A tyrosine on one of the target's helices sat in the thick of this binding site, flanked by arginines and greasy side chains, with a β-strand running nearby. The target was a DUF541 domain-containing protein from Herpotrichiellaceae, possibly just one domain of it, and the starting design was a 73-residue minibinder.

Target sequence: MVPVPTVIRIEGSATISTLAERAALVVQISDSGYDKDQVSKNVLDTVTNLQAQLDSLCPRLDNGEGDISPTAPVSFYSISSLSTSSRNQRDDDPDDYSYDDIGPSAANKRPHREVFTARTSVDIRFRDFVKLGELVAQLSSTPYVNITGVTWKLTDDTQDALADQARMNALRQTIRRANSYAEVIGRTASVVPVKIEDASQYRPTGRIKQTARKAAAPMSVGGGIDFEPQTMDVTATLDVEFHAE

Starting design: DDDDDDPMRVKFKIVKVIIEDRGIRFGFVFREDGEIVYHVFSESDSDDEIEEVRELLQRLIEEIERENREDRR

Here is the predicted structure of the unmutated complex.
């Protein structure tokens, strides 16, 4: 009878590294205070000024659709709704409360202090990293603004193309390795791939935590900020079964 | 340099290998740092066959480690 073939099953992972094509910037704009209208105005004025700058970085095509130019320094941006909230706490804090020294009219004079907070956020996707650096430098000296970080990204088209390339290379490499392993174990026939499965995981990629807060590093305020794109990894993993006879 | 003008360096690593040969099944799992963890699943009670599998495992480990060292820019 025909001998049972050797089975070699390889799960292999191929990674392609390339420079990021986009930078995602998240800008938080917030203020807190005792005057609800002033707090909201400070945030609204700040975001309106930022929006005007972003509109100059997002030129539109002269088509009926109003599409953003494919060469625009900012590929798109979005502004969240203005959110307002309030709290009452300072006058009711019991830790240092003394009732012993106060008469009824003095106790009744404690002000009711309501603290209002207004906040919004702006998500910005940059194509031009020099413009990113210029905006971040400006924003670092802008009141009410906090930058939560820069995230590097690939376009969907690049991601898809590199994933295809990674899968092809993973397959070629698993075939090469299977032939090598078959030879090591004393089988001389060429291996035959009999099953190919995509074992890739859809997981958020490893985050490189970049704290873009000004106080976290001695970044030069007003000295310019140079952003160089990070290397991005695109990984494909295949599980391939071979028979060697 | 076997592609266009950018032979996009592809780094390949083995994640897991399972081999079934002559009724003996064994495998390797590779940690992210490249350390090998392996299992032997044997249906043989023969000490000679188990020792042969250990020799095969050692040769395969050496081959994999050699290939991993050569997979560089």
């Amino acid at each position: 009878m025909v001998p049972v073939p050797t089975v070699i099953r390889i799960e292999g992972s191929a990674t392609i590294s390339t420079l990021a094509e986009r930078a995602a910037l998240v800008v938080q704009i917030s203020d807190s205070g005792y005057d609800k209208d002033q707090v909201s105005k400070n945030v609204l004025d700040t975001v309106t000024n930022l929006q005007a700058q972003l509109d100059s970085l997002c030129p539109r095509l002269d088509n009926g659709e109003g599409d953003i130019s494919p060469t625009a320094p900012v590929s798109f941006y979005s502004i969240s709704s203005l959110s307002t909230s309030s709290r009452n706490q300072r006058d009711d804090d019991p830790d240092d409360y003394s009732y012993d020294d106060i008469g009824p009219s003095a106790a009744n004079k404690r002000p009711h202090r309501e603290v209002f907070t207004a906040r919004t956020s702006v998500d910005i996707r940059f194509r031009d990293f020099v413009k990113l650096g210029e905006l971040v430098a400006q924003l670092s000296s802008t009141p009410y603004v906090n930058i939560t970080g820069v995230t590097w990204k690939l376009t969907d088209d690049t991601q898809d193309a590199l994933a295809d390339q990674a899968r092809m290379n993973a397959l070629r490499q698993t075939i090469r390795r299977a032939n090598s392993y078959a030879e090591v174990i004393g089988r001389t026939a060429s291996v035959v791939p009999v099953k190919i499965e995509d074992a890739s995981q859809y997981r958020p990629t490893g985050r490189i935590k970049q704290t873009a807060r000004k106080a976290a590093a001695p970044m030069s305020v007003g000295g310019g900020i140079d952003f160089e794109p990070q290397t991005m990894d695109v990984t494909a993993t295949l599980d391939v079964e071979f028979h060697a006879e | 340099d076997d592609d266009d003008d950018d032979p996009m360096r592809v780094k390949f690593k083995i994640v897991k290998v399972i081999i079934e040969d002559r009724g003996i099944r064994f495998g390797f799992v590779f940690r992210e740092d490249g350390e090998i963890v392996y299992h032997v699943f044997s249906e043989s009670d023969s000490d000679d066959e188990i020792e042969e599998v250990r020799e095969l495992l050692q040769r395969l480990i050496e081959e994999i480690e050699r290939e991993n060292r050569e997979d560089r820019r």

That tyrosine was the target's Tyr181. The binder laid its helix across it and paired its own strand with the target's, backbone to backbone. All structures and binding changes here were computed by a structure prediction model, and none was measured. Each trial put mutations into the binder and compared the result with the baseline, the best design up to that point.

The first trial combined K11R and E20Y. All told, the variant was predicted to bind about as strongly as the starting design. Both strand positions kept their backbone hydrogen bonds, to the target's Thr15 and Val7 respectively. The new arginine also packed against Thr15, hydrogen-bonded to Ser17 and formed a salt bridge with Asp233, while the tyrosine added no contact. Those extra interactions brought no net benefit, and neither mutation was kept.

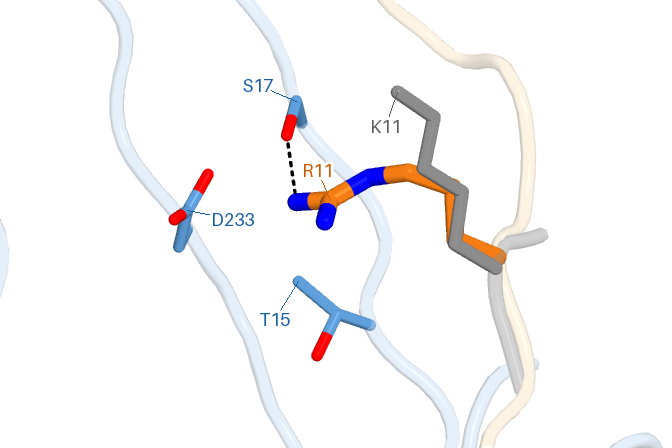
K11R with the target's Thr15, Ser17 and Asp233, showing the old side chain in gray, the new one in orange and target residues in blue. In every panel, a dashed line is a polar contact in that particular model; the text goes by what most predictions agree on, which may be fewer bonds.

Next came I18T, and predicted engagement of the target intensified. Threonine made the same backbone hydrogen bond to the target's Arg9 as isoleucine had. The differences lay nearby, where the binder's Val17 now packed against Ile10, its Ile19 against Tyr181 and its Asp21 against Ile185. Threonine is still β-branched and comfortable in a strand, but smaller and more polar, which may have let this stretch settle closer. I18T became part of the baseline.

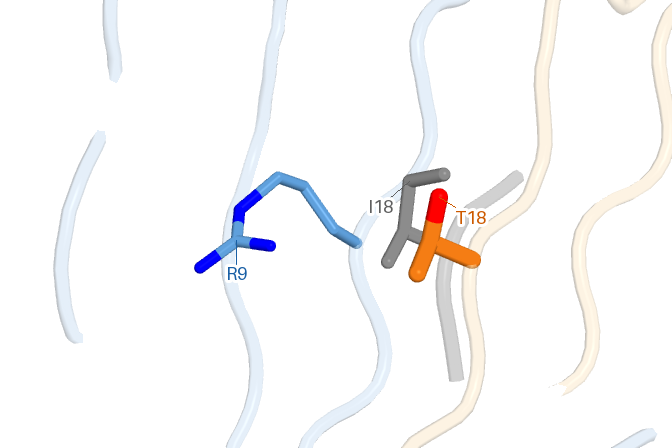
I18T beside the target's Arg9.

V10W with R59E yielded a binder expected to grip the target less firmly than the baseline. Tryptophan kept valine's contacts with the target's Ile16 and Asn169 and spread to Ala14 and Gln173. On the binder's helix, however, Arg59 had donated a hydrogen bond to the backbone of the target's Val184, which glutamate only grazed. The binder's Ile19 also shifted from Tyr181 to Ile185, and its Asp71 lost a salt bridge to Arg176. Either mutation could have been responsible, and both were dropped.

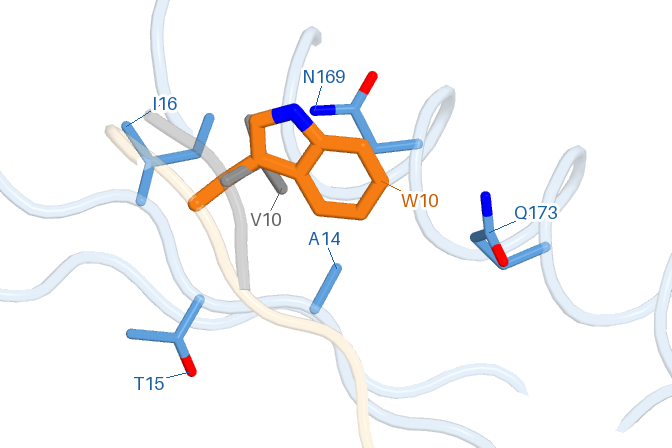
V10W among the target's Ala14, Thr15, Ile16, Asn169 and Gln173.

Then R59I was tried alone. The way I see it, this was a predicted loss for binding. Isoleucine packed against the target's Val184, but a hydrocarbon side chain cannot replace arginine's hydrogen bond to the backbone. The binder's strand lost packing too, between Lys13 and the target's Ser13, Ile19 and Tyr181, and Asp21 and Ile185. That suggested the arginine helped seat more than its own corner of the interface, and it stayed.

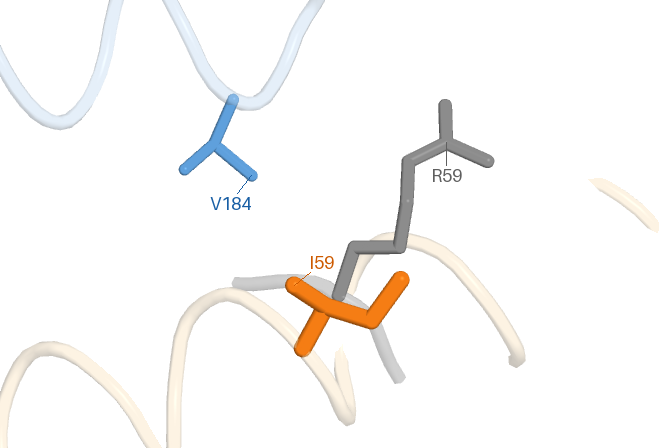
R59I next to the target's Val184.

The following trial paired L60W with D71S. Taken together, they made the modelled binding far weaker. Leu60, on the binder's helix, had nestled against the target's Tyr181, Val184 and Ile185. Tryptophan lost Val184, as did the neighboring Glu63, and the binder's Ile19 and Asp21 lost their packing on Tyr181 and Ile185. Serine at 71, meanwhile, gave up aspartate's salt bridges to the target's Arg176 and Arg177. Excess bulk and missing charge were both plausible causes, and the pair was discarded.

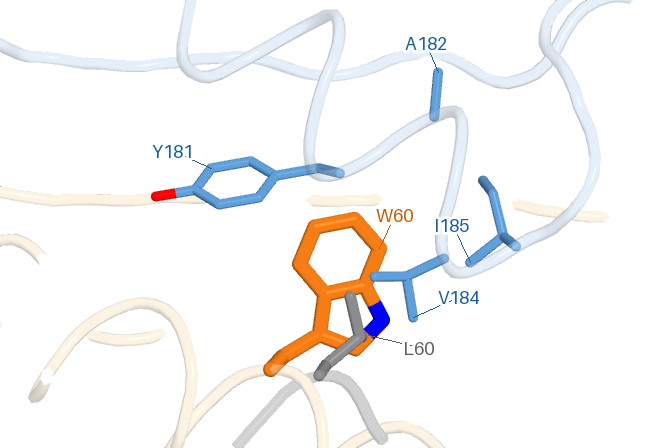
L60W with the target's Tyr181, Ala182, Val184 and Ile185.

With I19Y and R22D, computed engagement of the target fell away sharply. The binder's Ile19 had packed between Ile8 on the target's strand and Tyr181 on its helix, while Arg22, in a loop, had sat near the like-charged Arg187. An aspartate there looked sensible on paper, but the variant could not be placed on the target with confidence, leaving no new contacts to interpret. I suspect tyrosine was too large for the space, though the trial could not separate the two mutations. Neither was retained.

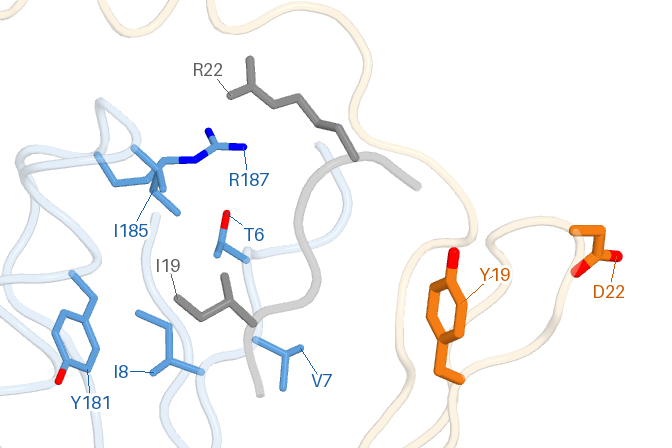
I19Y and R22D laid onto the earlier design's pose, with the target's Thr6, Val7, Ile8, Tyr181, Ile185 and Arg187.

V10L and R66N gave a binder predicted to hold on about as firmly as the baseline. Leucine touched the same target residues as valine, Ile16 and Asn169, and position 66 on the binder's helix made no lasting contact as either arginine or asparagine. The binder's Pro7 picked up packing against the target's Leu19. Position 10 appeared to have room for a slightly longer aliphatic side chain, but the baseline stood.

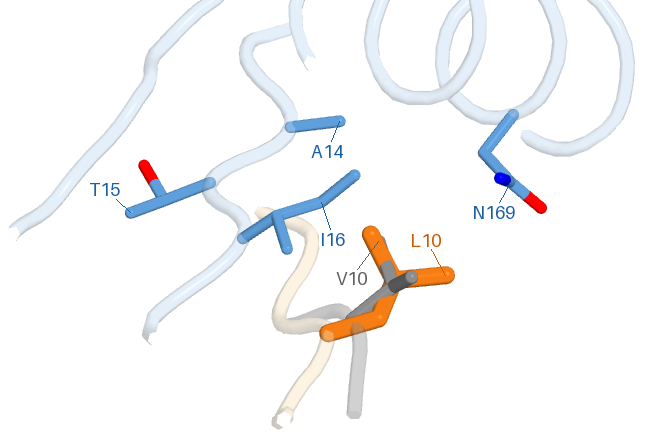
V10L near the target's Ala14, Thr15, Ile16 and Asn169.

R9Y, to my eye, was a non-event for predicted binding. The binder's Arg9 had only brushed the target's Thr15, Ile16 and Ser17. Tyrosine packed against Ser17 and formed a backbone hydrogen bond with it, extending the strand pairing, and the binder's Pro7 again reached Leu19. Tidying this end of the strand seemed to count for little, and the mutation was left behind.

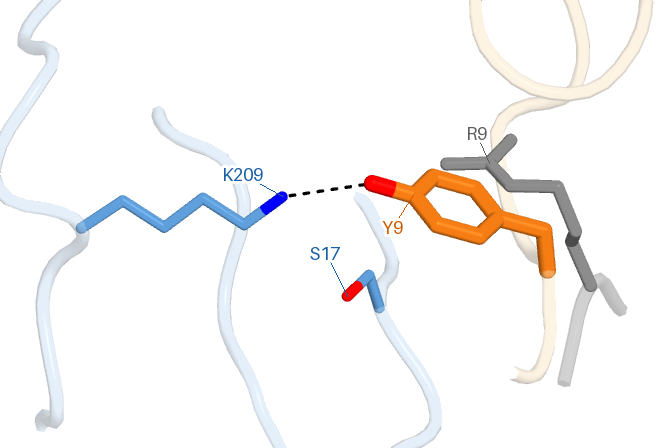
R9Y with the target's Ser17 and Lys209.

D2Y and E63Q went in together, and on balance the variant was predicted to bind more strongly. Position 2, in the binder's acidic tail, had no stable contact before or after. On the helix, glutamine preserved glutamate's hydrogen bond to the target's Ser180 and its packing on Tyr181 and Val184, and added packing on Ser180. A neutral amide is generally easier to bury than a carboxylate, which could explain the gain, but E63Q was never tested alone. Both mutations joined I18T in the baseline.

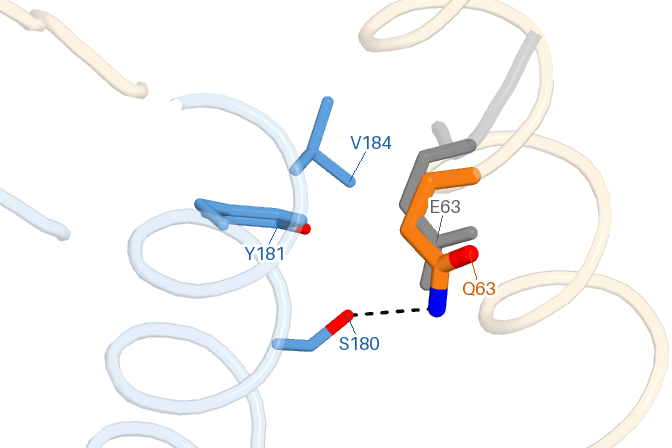
E63Q against the target's Ser180, Tyr181 and Val184.

Under R59T, modelled engagement of the target waned dramatically. Threonine still packed against the target's Val184, but the hydrogen bond to that residue's backbone disappeared, presumably because the short side chain could not reach. The binder's Ile19 also came off Tyr181. Glutamate and isoleucine at 59 had been accompanied by the same two losses, strengthening the case for a long hydrogen-bond donor here. Arg59 remained.

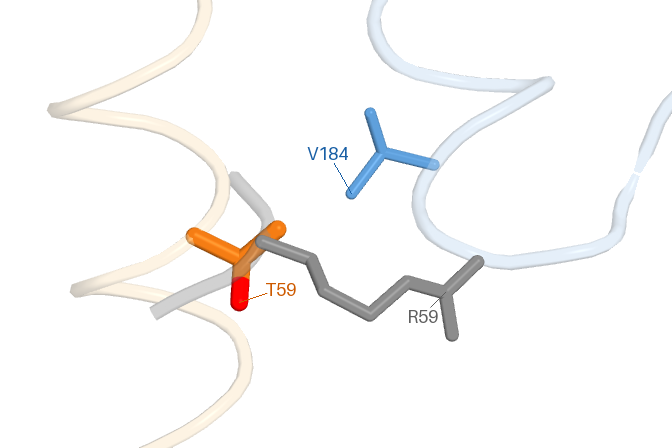
R59T beside the target's Val184.

D6N plus D21N produced a binder whose predicted grip was much the same as the baseline's. Position 6, in the binder's tail, stayed clear of the target. On the strand, asparagine at 21 kept aspartate's hydrogen bond and packing with the target's Thr6, exchanged the salt bridge to Arg187 for a hydrogen bond, and touched Ile185. The binder's Pro7 and Arg9 also gained contacts with Leu19 and Ser17. A neutral polar group apparently sufficed at 21, but neither mutation was adopted.

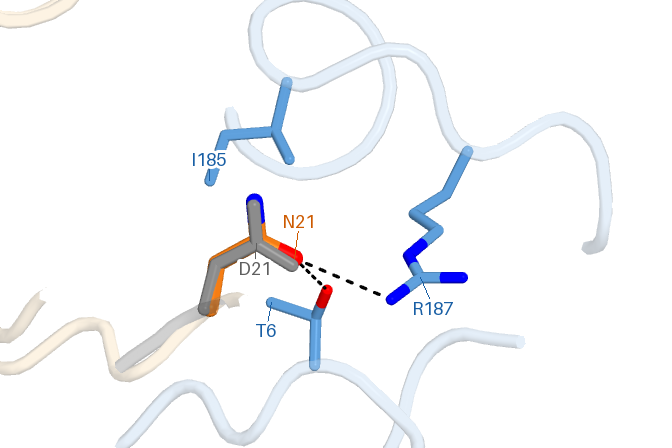
D21N among the target's Thr6, Ile185 and Arg187.

As I read it, D5E with R22N was a wash for predicted binding. Position 5 made no persistent contact either way. Asparagine at 22 removed a positive charge from beside the target's Arg187, but also most of the packing against it, so the two effects may have cancelled. The target's Ile185 gained contact with the binder's Ile19 and lost it with Leu60. The baseline did not change.

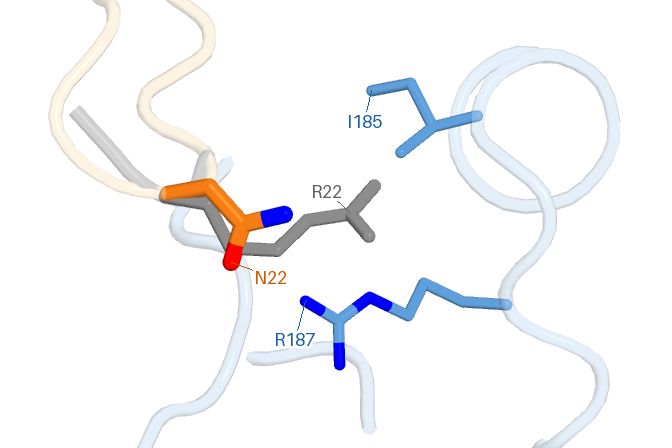
R22N near the target's Ile185 and Arg187.

Q63L followed, and overall the variant was expected to bind more weakly. Leucine still lay against the target's Ser180 and Tyr181, but lost glutamine's hydrogen bond to Ser180 and its contact with Val184. Glutamate had made both of those interactions as well, so the position seemed to need a long side chain with a polar tip, and simply being uncharged was not enough. Gln63 was kept.

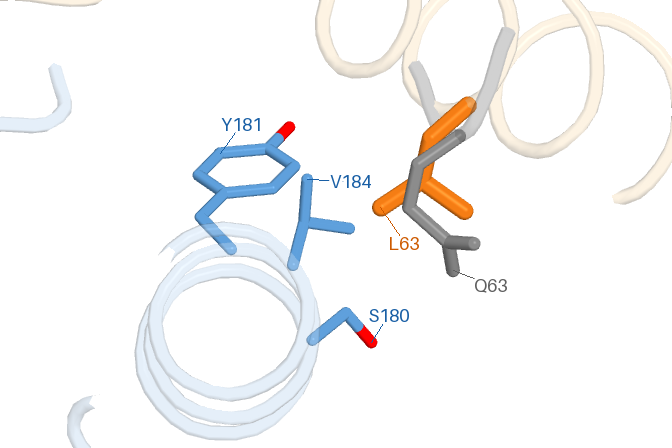
Q63L with the target's Ser180, Tyr181 and Val184.

With D47P and E67Q, predicted engagement persisted essentially unchanged. Position 47 on the binder's helix was away from the interface throughout. Glutamine at 67 retained hydrogen bonds to the target's Ser180 and Tyr181 and packing on Arg177, but lost the salt bridge to Arg177 and the packing on Tyr181. The binder's Val17 let go of Ile10, while its Glu70 formed a salt bridge with Arg176 that perhaps compensated. Both mutations were set aside.

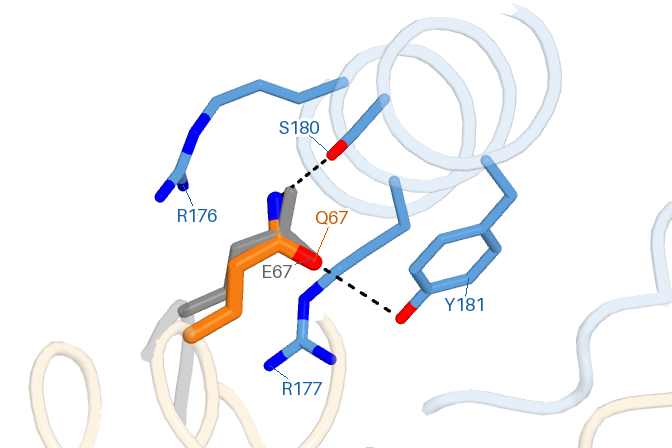
E67Q among the target's Arg176, Arg177, Ser180 and Tyr181.

V15S yielded a binder computed to grip about as firmly as the baseline. The backbone hydrogen bond to the target's Glu11 survived, and serine replaced valine's packing on that residue with hydrogen bonds to its side chain and backbone. The binder's Ile19 also reached Ile185. This looked like an even trade of nonpolar for polar contact, and Val15 stayed.

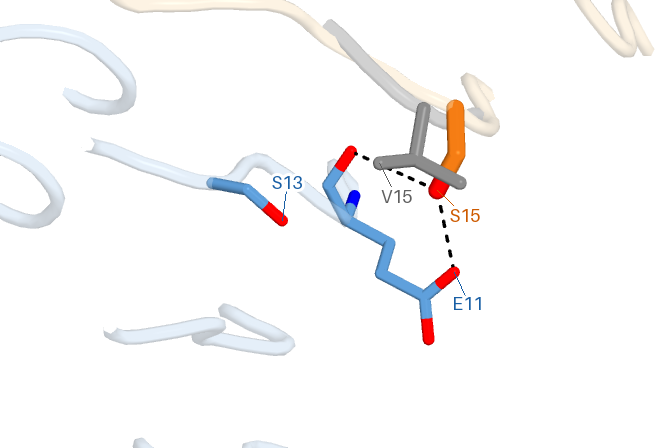
V15S beside the target's Glu11 and Ser13.

The best design overall carried D2Y, I18T and E63Q. Its predicted binding was far better than the starting design's, and its interface was modelled with confidence.

Final design: DYDDDDPMRVKFKIVKVTIEDRGIRFGFVFREDGEIVYHVFSESDSDDEIEEVRELLQRLIEQIERENREDRR

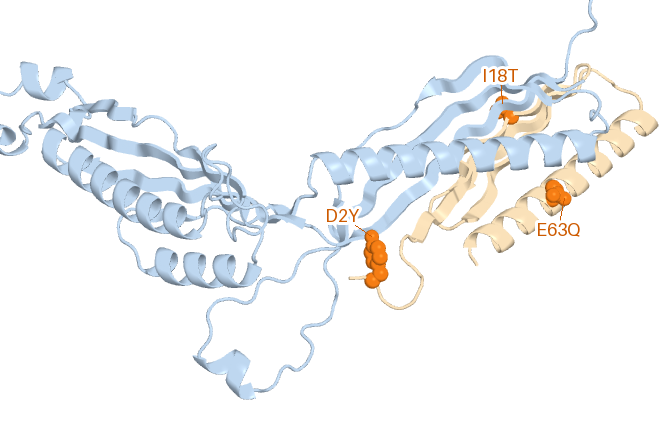
The final complex, with the target in pale blue, the binder in pale orange and the side chains that differ from the start as orange spheres.

For this target, the predictions favored a binder strand, roughly positions 11 to 20, paired with the target's strand from Thr15 back to Val7. Phe12, never varied, lay between that strand and the target's helix around Ala170 to Arg177. Threonine was preferred to isoleucine at 18, and the binder's Val17 and Ile19 supplied compact hydrophobic packing against Tyr181. Extra contacts at positions 9, 11 and 15 brought no clear reward.

On the binder's helix, the predictions favored arginine at 59 to reach the backbone of the target's Val184, leucine at 60 against Val184 and Ile185, and a long polar residue at 63 for Ser180, with glutamine in the best design. The binder's Glu67 and Asp71 met the target's Arg177, and Asp71 its Arg176 too, though the charge at 67 looked dispensable. The clearest things to avoid were short or nonpolar replacements at 59 and leucine at 63. Bulky aromatics at 10, 19 and 60, and losing the acid at 71, also deserve caution, although each was tested only alongside another mutation.